# Reading a minibinder's interface with a copper ion binding protein

The starting design is a helical minibinder of 93 residues, and its target is a copper ion binding protein.

Target sequence: MTTDQTRTLSVDGMSCDHCAQSVAEALEGVDGVSQATVDLDAAEATVSLDGNVSHSQLANAVDEAGYEVPA

Starting binder sequence: SAEVRYRLNLIERLVREREESEVGRLVRRSIERELGGFGGNASEEDLAYAMHDLRELLPRESSEENREFLKAVIKLLIRIARIVREERAAAAQ

Predicted starting complex, target first:
């Protein structure tokens, strides 16, 4: 059975399309993330998951890229 | 604004604590180049360039201490940019 798993994160500190691309690339680098898209206007990233990935793993990837996941 | 200046002063203190390190000197140079120093006249565009410069340094640092320093400065810049954006939105009323 194929389970569609998506997760949305709030991301602070994105000011331009370049920032959105950087966040998406950082999230896609996490094991278990198949695709990441970023909505700059909503300040959100949506990830498609094909493995077990914790919120902390996603938040850490964003933090390591120099952005912030609030709360 | 006073909130912007306060946070720029925090950045200056962080940079000064690391002034003997290469990463500290690179951060100071980026702040001086993009923002004109710690004097408080930063636009959203200038702040975006400064954050970009520092974000480019992150993958080059293997030291956790240096990465935490870079991230701390970036987070303060994020907060400054938010304040500047809010002030700009208020002025447009």
């Amino acid at each position: 059975m194929t389970t569609d798993q998506t997760r949305t994160l709030s991301v602070d500190g994105m000011s331009c399309d370049h920032c959105a691309q950087s966040v998406a690339e950082a999230l896609e680098g996490v094991d278990g993330v198949s695709q990441a898209t970023v909505d700059l206007d909503a300040a959100e990233a949506t990830v498609s998951l094909d493995g077990n990935v914790s919120h902390s793993q996603l938040a850490n990837a964003v933090d390591e890229a120099g952005y912030e996941v609030p709360a | 604004s006073a909130e912007v200046r306060y946070r720029l002063n925090l950045i200056e203190r962080l940079v000064r604590e690391r002034e003997e390190s290469e990463v500290g000197r690179l951060v100071r140079r980026s702040i001086e180049r993009e923002l004109g120093g710690f004097g408080g006249n930063a636009s959203e565009e200038d702040l975006a360039y400064a954050m970009h410069d520092l974000r480019e340094l992150l993958p080059r640092e293997s030291s956790e201490e240096n990465r935490e320093f870079l991230k701390a400065v970036i987070k303060l810049l994020i907060r400054i940019a938010r304040i500047v954006r809010e002030e700009r939105a208020a002025a447009a009323q």

The binder meets the target mainly through helix 4. There, Ile74 rests against target Gly66, and Ile78 against target Asp12, Gly13 and Tyr67. Around them, binder Lys71, Lys75, Arg79 and Arg82 form salt bridges with the target's acidic Asp12, Asp63, Glu64 and Glu68. From helix 3, binder Arg55 hydrogen bonds to the backbone of target Gly13 and Gly66.

All structures and binding changes here are computed, and none is measured. Each mutant is compared with the parent, the best design up to that point.

## 1. Leu58Val/Ile74Val

Against the parent, Leu58Val/Ile74Val is predicted to bind far worse. In the parent, binder Leu58 on helix 3 grazes target Glu64, Ala65 and Gly66, while Ile74 lies against Gly66. The mutant cannot be placed reliably on the target. Glycine has no side chain, so a partner must reach all the way to its backbone. The shorter valines may fall short, though we cannot tell which edit matters more. The parent stays.

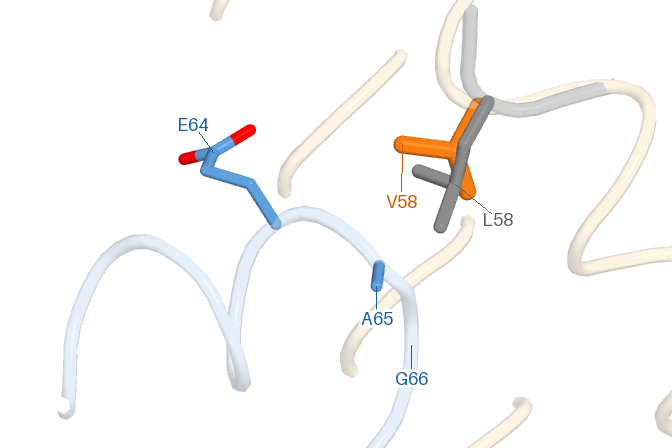
Leu58Val near target Glu64, Ala65 and Gly66, with the mutant laid onto the parent's pose; in the close-ups the old side chain is gray, the new one orange and the target's residues blue. Each close-up shows one of several predicted models, with close polar atoms joined by dashes; the text follows the consensus of the predictions, so the two can differ.

## 2. Lys75Ala

All told, the Lys75Ala mutant is expected to bind the target more weakly. Binder Lys75 forms a salt bridge with target Asp63, which alanine's methyl group cannot replace, and the model is left unsure how the mutant sits. This charge pair probably helps hold helix 4 in place, and the lysine is kept.

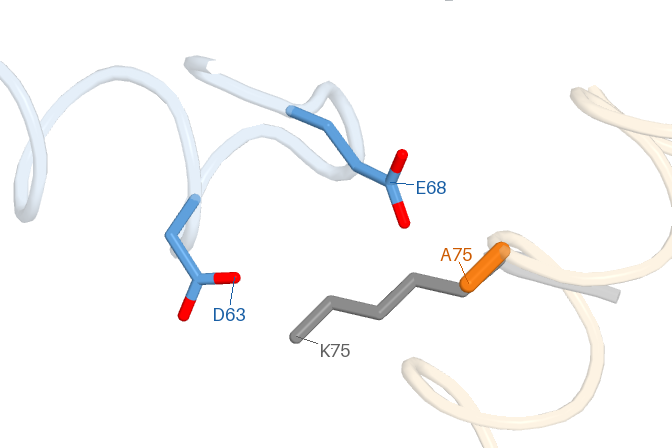
Lys75Ala with target Asp63 and Glu68.

## 3. Ala42Val

Per the model, Ala42Val probably leaves recognition of the target intact. Position 42 lies in a binder loop, and neither side chain makes steady contact with the target. With nothing gained, the edit is not carried forward.

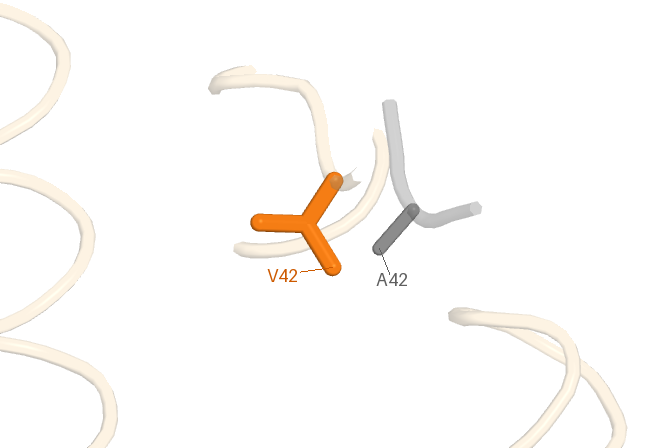
Ala42Val, with no target residue near enough to draw.

## 4. Ile74Asp/Ile78Leu

As for Ile74Asp/Ile78Leu, the binder ends up with far worse predicted binding. The parent's two isoleucines cover target Gly66, Asp12, Gly13 and Tyr67, whereas the mutant has no dependable placement. Aspartate brings a negative charge to a packed spot on an already acidic surface, and leucine branches differently from isoleucine. The charge looks the likelier problem, but the pair cannot be separated. Both isoleucines stay.

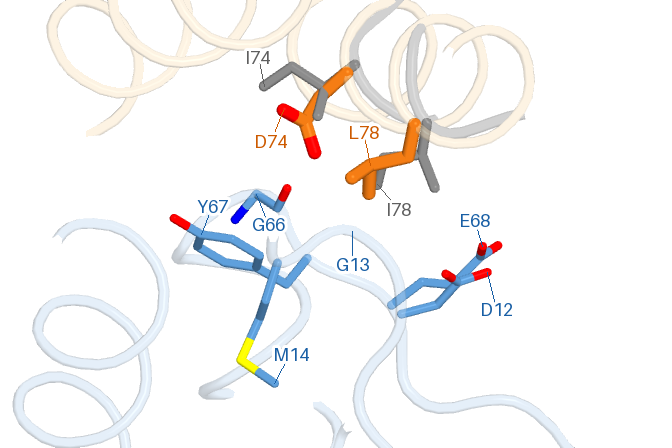
Ile74Asp/Ile78Leu laid onto the parent's pose, with target Asp12, Gly13, Met14, Gly66, Tyr67 and Glu68.

## 5. His52Ser/Ile78Arg

Compared with the parent, His52Ser/Ile78Arg comes out far worse in the prediction. Binder His52 on helix 3 only brushes target His18, while Ile78 is central to the packing. No trustworthy complex emerges for the mutant. Arginine might seem to suit nearby target Asp12, but its long, charged side chain may fit poorly against Gly13 and Tyr67. The loss of His52 could also contribute, and neither edit is kept.

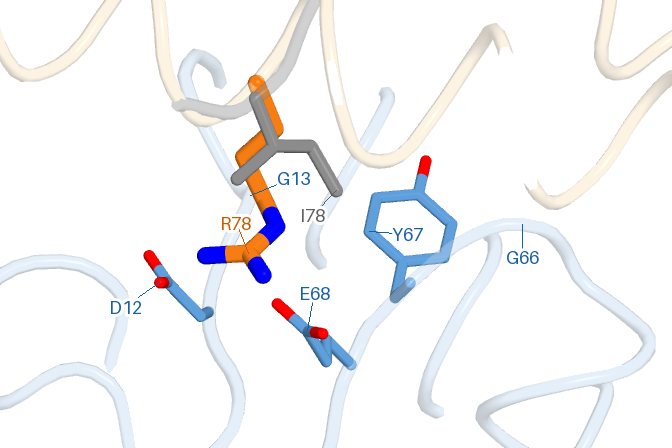
Ile78Arg laid onto the parent's pose, with target Asp12, Gly13, Gly66, Tyr67 and Glu68.

## 6. Ile31Val

All told, the Ile31Val mutant binds much like the parent in the model. Binder position 31 is on helix 2 and has no lasting target contact before or after. Trimming a methyl group here appears harmless, and the parent is unchanged.

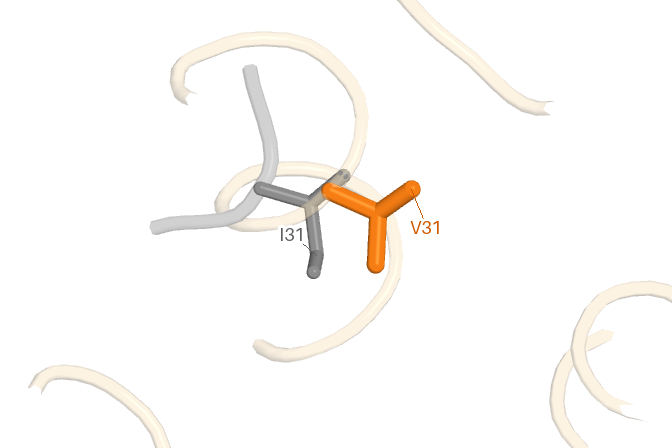
Ile31Val, with no target residue within drawing range.

## 7. Arg55Leu

Per the model, Arg55Leu probably impairs recognition of the target severely. Binder Arg55 donates hydrogen bonds to the backbone of target Gly13 and Gly66 and lies against Gly66 and Tyr67, so it ties two target loops to helix 3. Leucine is shorter, its side chain has no hydrogen bond donor, and the mutant's position becomes uncertain. Because this edit stands alone, the loss can be assigned to position 55. Arginine stays.

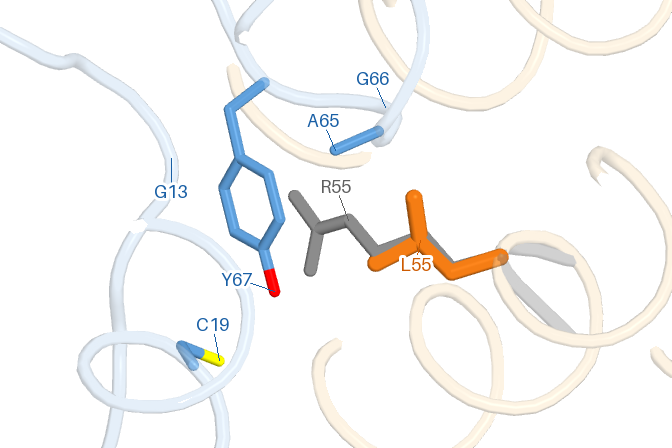
Arg55Leu laid onto the parent's pose, with target Gly13, Cys19, Ala65, Gly66 and Tyr67.

## 8. Leu58Tyr/Lys71Glu

With Leu58Tyr/Lys71Glu, the binder is expected to bind much more weakly. In the parent, binder Lys71 lies against target Asp63 and pairs with both Asp63 and Glu64. Glutamate would turn that attraction into repulsion, while tyrosine puts a large ring where Leu58 only skims the target. Either could explain why the model cannot settle on a complex. The parent stays.

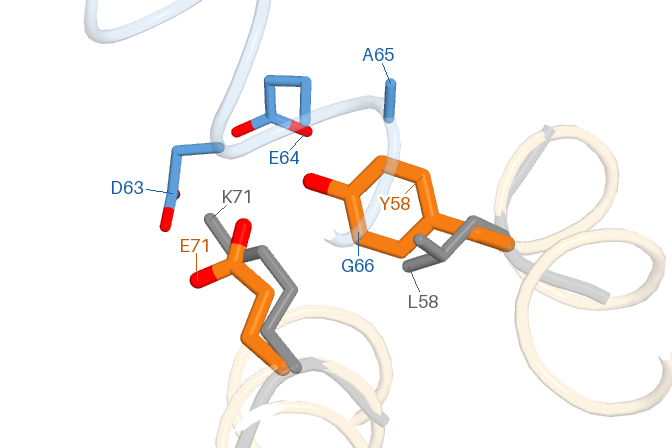
Leu58Tyr/Lys71Glu laid onto the parent's pose, with target Asp63, Glu64, Ala65 and Gly66.

## 9. Ala81Trp

Set against the parent, Ala81Trp is predicted to bind better. Binder Ala81 on helix 4 makes no steady contact, but tryptophan reaches target Gly13, Met14 and Ser15. Its broad, flat ring suits an exposed stretch of loop, and it probably extends the packed surface beside Ile78. This mutant becomes the parent.

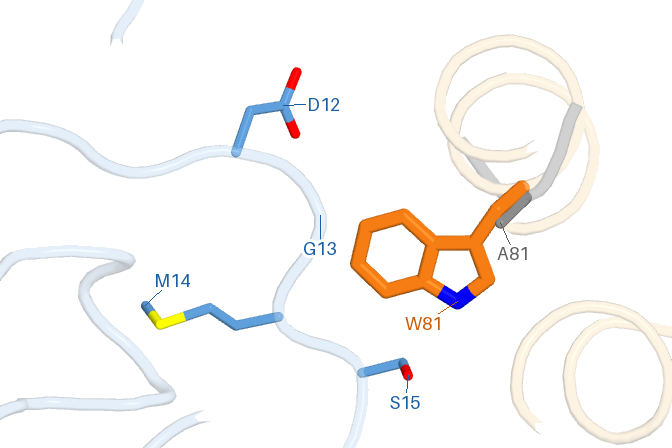
Ala81Trp with target Asp12, Gly13, Met14 and Ser15.

## 10. Leu26Glu

All told, the Leu26Glu mutant is computed to bind about as well as the parent. The chemical change is large, from nonpolar to acidic, but neither residue engages the target from this position on binder helix 2. The edit is not kept.

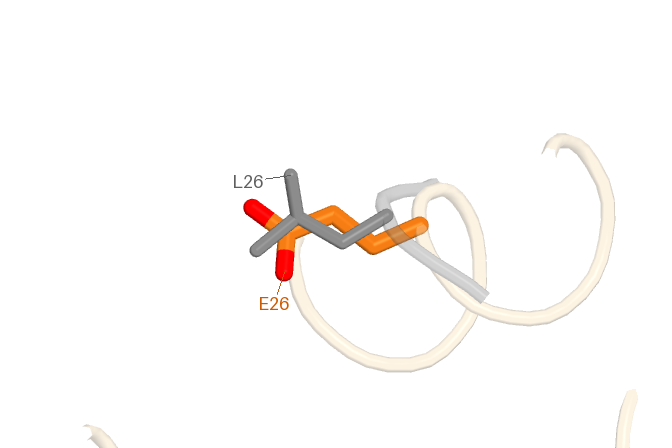
Leu26Glu, with no target residue close enough to show.

## 11. Arg79Asn/Arg82Tyr

Per the model, Arg79Asn/Arg82Tyr probably impairs recognition of the target. In the current parent, binder Arg79 forms salt bridges with target Asp12 and Glu68, and Arg82 with Asp12. Neither neutral replacement keeps a steady contact. This suggests that the acidic patch favors positive partners, although each arginine's share is unknown. The parent stays.

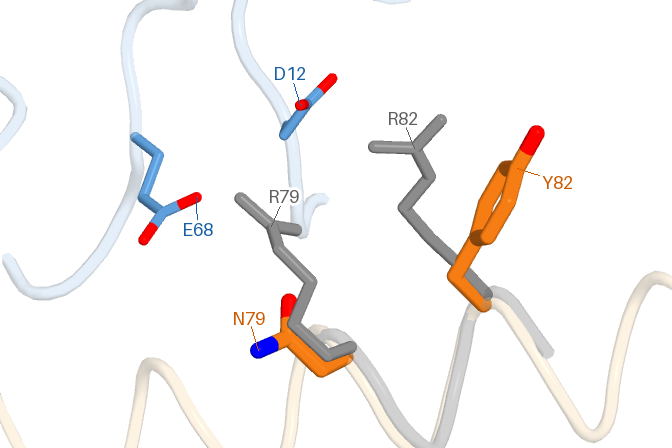
Arg79Asn/Arg82Tyr with target Asp12 and Glu68.

## 12. Tyr49Asp

As for Tyr49Asp, predicted binding ends up about where it was. Position 49 is on binder helix 3, yet neither tyrosine nor aspartate holds a contact with the target. A residue can belong to an interface helix without taking part in the interface. The edit is left behind.

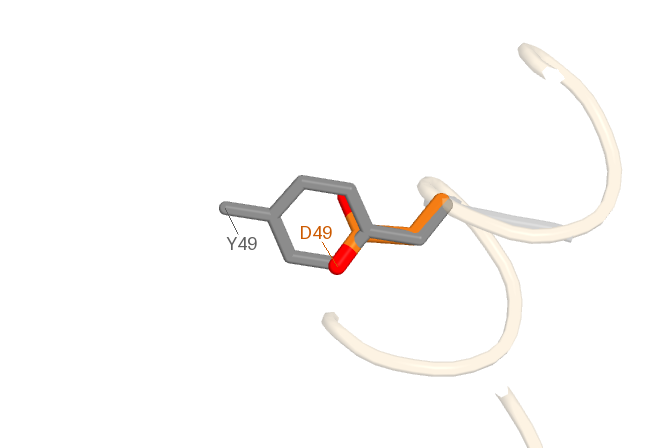
Tyr49Asp, with no target residue near enough to appear.

## 13. Pro59Lys/Arg82Lys

Relative to the parent, Pro59Lys/Arg82Lys is modelled as the better binder. Binder Pro59 on helix 3 has no steady contact, whereas Lys59 lightly touches target His18 and Ser22. Lys82 preserves the salt bridge to target Asp12 and also nestles against that residue. Elsewhere, binder Arg67 gains a hydrogen bond to the backbone of target Glu64.

Replacing proline may let helix 3 settle differently, and lysine may fit Asp12 more closely, but neither edit is tested alone. Both join Trp81 in the new parent.

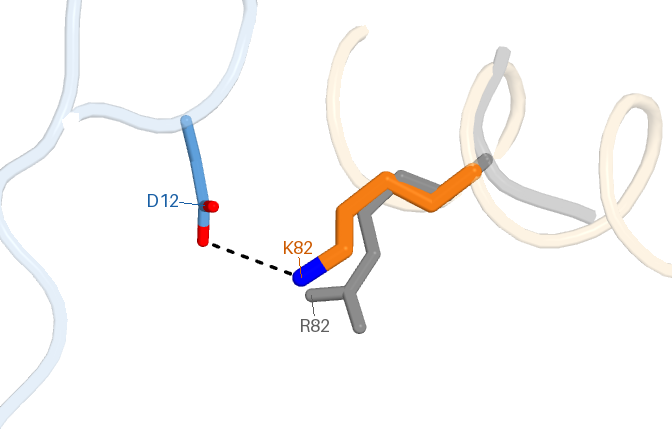
Arg82Lys with target Asp12.

## 14. Arg55Met/Arg67Phe

All told, the Arg55Met/Arg67Phe mutant is predicted to bind far more weakly, and its placement is unreliable. In the parent, binder Arg55 bonds to the backbone of target Gly13 and Gly66, while Arg67 on helix 4 engages both the backbone and the carboxylate of target Glu64. Methionine is long and flexible, but neither it nor phenylalanine can supply these polar interactions. The result agrees with Arg55Leu, though it does not isolate Arg67. Both arginines stay.

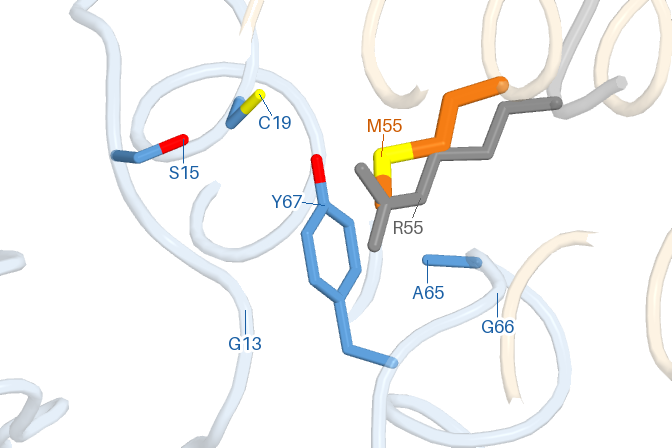
Arg55Met with target Gly13, Ser15, Cys19, Ala65, Gly66 and Tyr67.

## 15. Leu58Phe

Per the model, Leu58Phe probably does great harm to recognition of the target. Binder Leu58 skims target Glu64, Ala65 and Gly66, while the phenylalanine presses on Glu64. Binder Ile78 gains contact with target Tyr67, and binder Glu68 moves away from the like charge of target Glu64. However, binder Arg67 loses its hydrogen bond to the Glu64 backbone, and Lys71 no longer lies against target Asp63.

The ring seems to unseat its neighbors, so a light contact need not mean spare room. The earlier mutants carrying valine or tyrosine here also fare badly, each with a second edit. Leucine is kept.

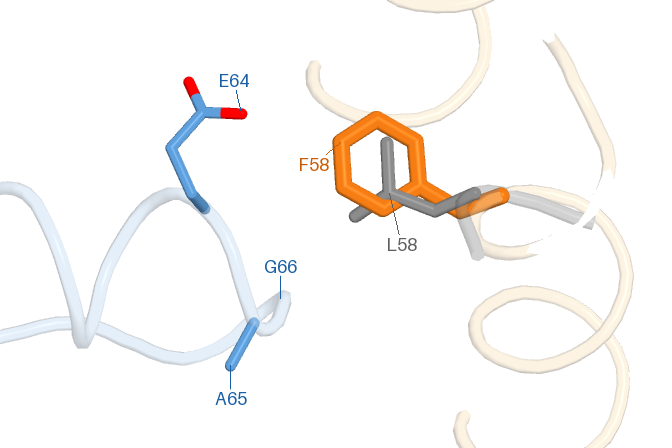
Leu58Phe with target Glu64, Ala65 and Gly66.

## 16. Arg55Phe/Arg67Lys

As for Arg55Phe/Arg67Lys, the binder ends up far worse in computed binding, with no clear position on the target. Lysine retains a positive charge that could pair with target Glu64, as binder Arg67 does. Phenylalanine, however, cannot make Arg55's hydrogen bonds to target Gly13 and Gly66. Every replacement tried at 55 lacks side chain donors, which is a plausible common cause, although Lys67 may add to the loss. The parent stays.

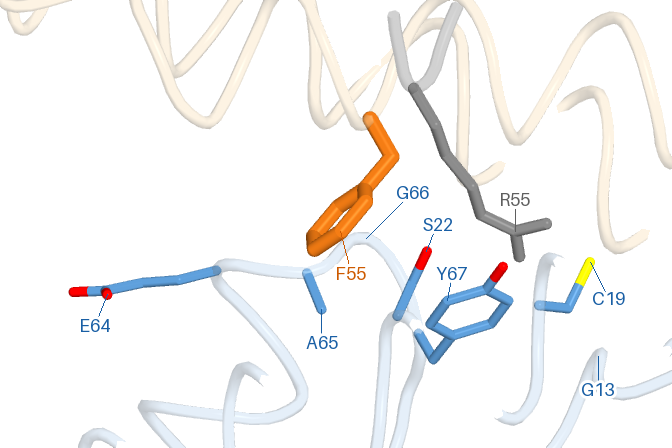
Arg55Phe with target Gly13, Cys19, Ser22, Glu64, Ala65, Gly66 and Tyr67.

## 17. Ala48Ser/Glu87Arg

Against the parent, Ala48Ser/Glu87Arg is predicted to bind far better. Binder Ala48 on helix 3 just reaches target Ser15, and serine adds a hydroxyl that hydrogen bonds to it with little extra bulk. Binder Ile78 also gains contact with target Tyr67. Position 87 on helix 4 has no steady contact either way, though exchanging a negative charge for a positive one may favor the acidic target at a distance. The hydrogen bond is the most visible explanation, but the gain belongs to the pair. Both edits are kept.

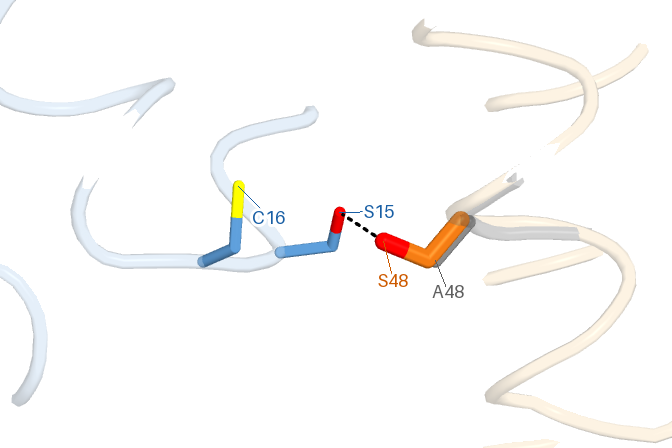
Ala48Ser with target Ser15 and Cys16.

## What this target wants from a binder

The best design overall is Ala48Ser/Pro59Lys/Ala81Trp/Arg82Lys/Glu87Arg. Its interface is modelled with confidence, and it is predicted to bind far better than the starting design.

Final binder sequence: SAEVRYRLNLIERLVREREESEVGRLVRRSIERELGGFGGNASEEDLSYAMHDLRELLKRESSEENREFLKAVIKLLIRIWKIVRERRAAAAQ

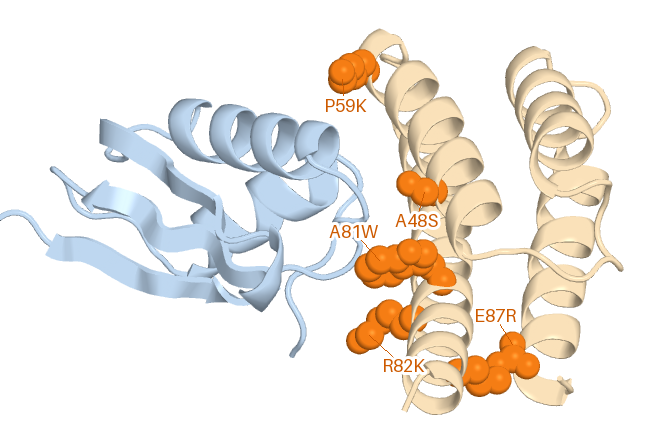
The final complex, with the target pale blue, the binder pale orange and the side chains that differ from the start as orange spheres.

At the center, the predictions favor binder Arg55 bonding to the backbone of target Gly13 and Gly66, with Ile74 and Ile78 providing close nonpolar packing and Leu58 beside them. Along the target loop from Gly13 to Ser15, they favor a large aromatic ring at binder position 81 and, on the evidence of a paired edit, a small hydroxyl at 48.

Around this center, they favor positive charge: binder Arg67, Lys71 and Lys75 facing target Asp63 and Glu64, and Arg79 and Lys82 facing target Glu68 and Asp12. Lys59 and Arg87 arrive in favorable pairs, but their own value is unresolved.

The predictions argue against nonpolar replacements at binder position 55, an aromatic ring at 58, and removing or reversing the charges that pair with the target's acids. Mutants that shorten Ile74 or put a charge at 74 or 78 also fare badly, always alongside another edit. The single edits tried at 26, 31, 42 and 49, which make no steady target contact, leave predicted binding about the same.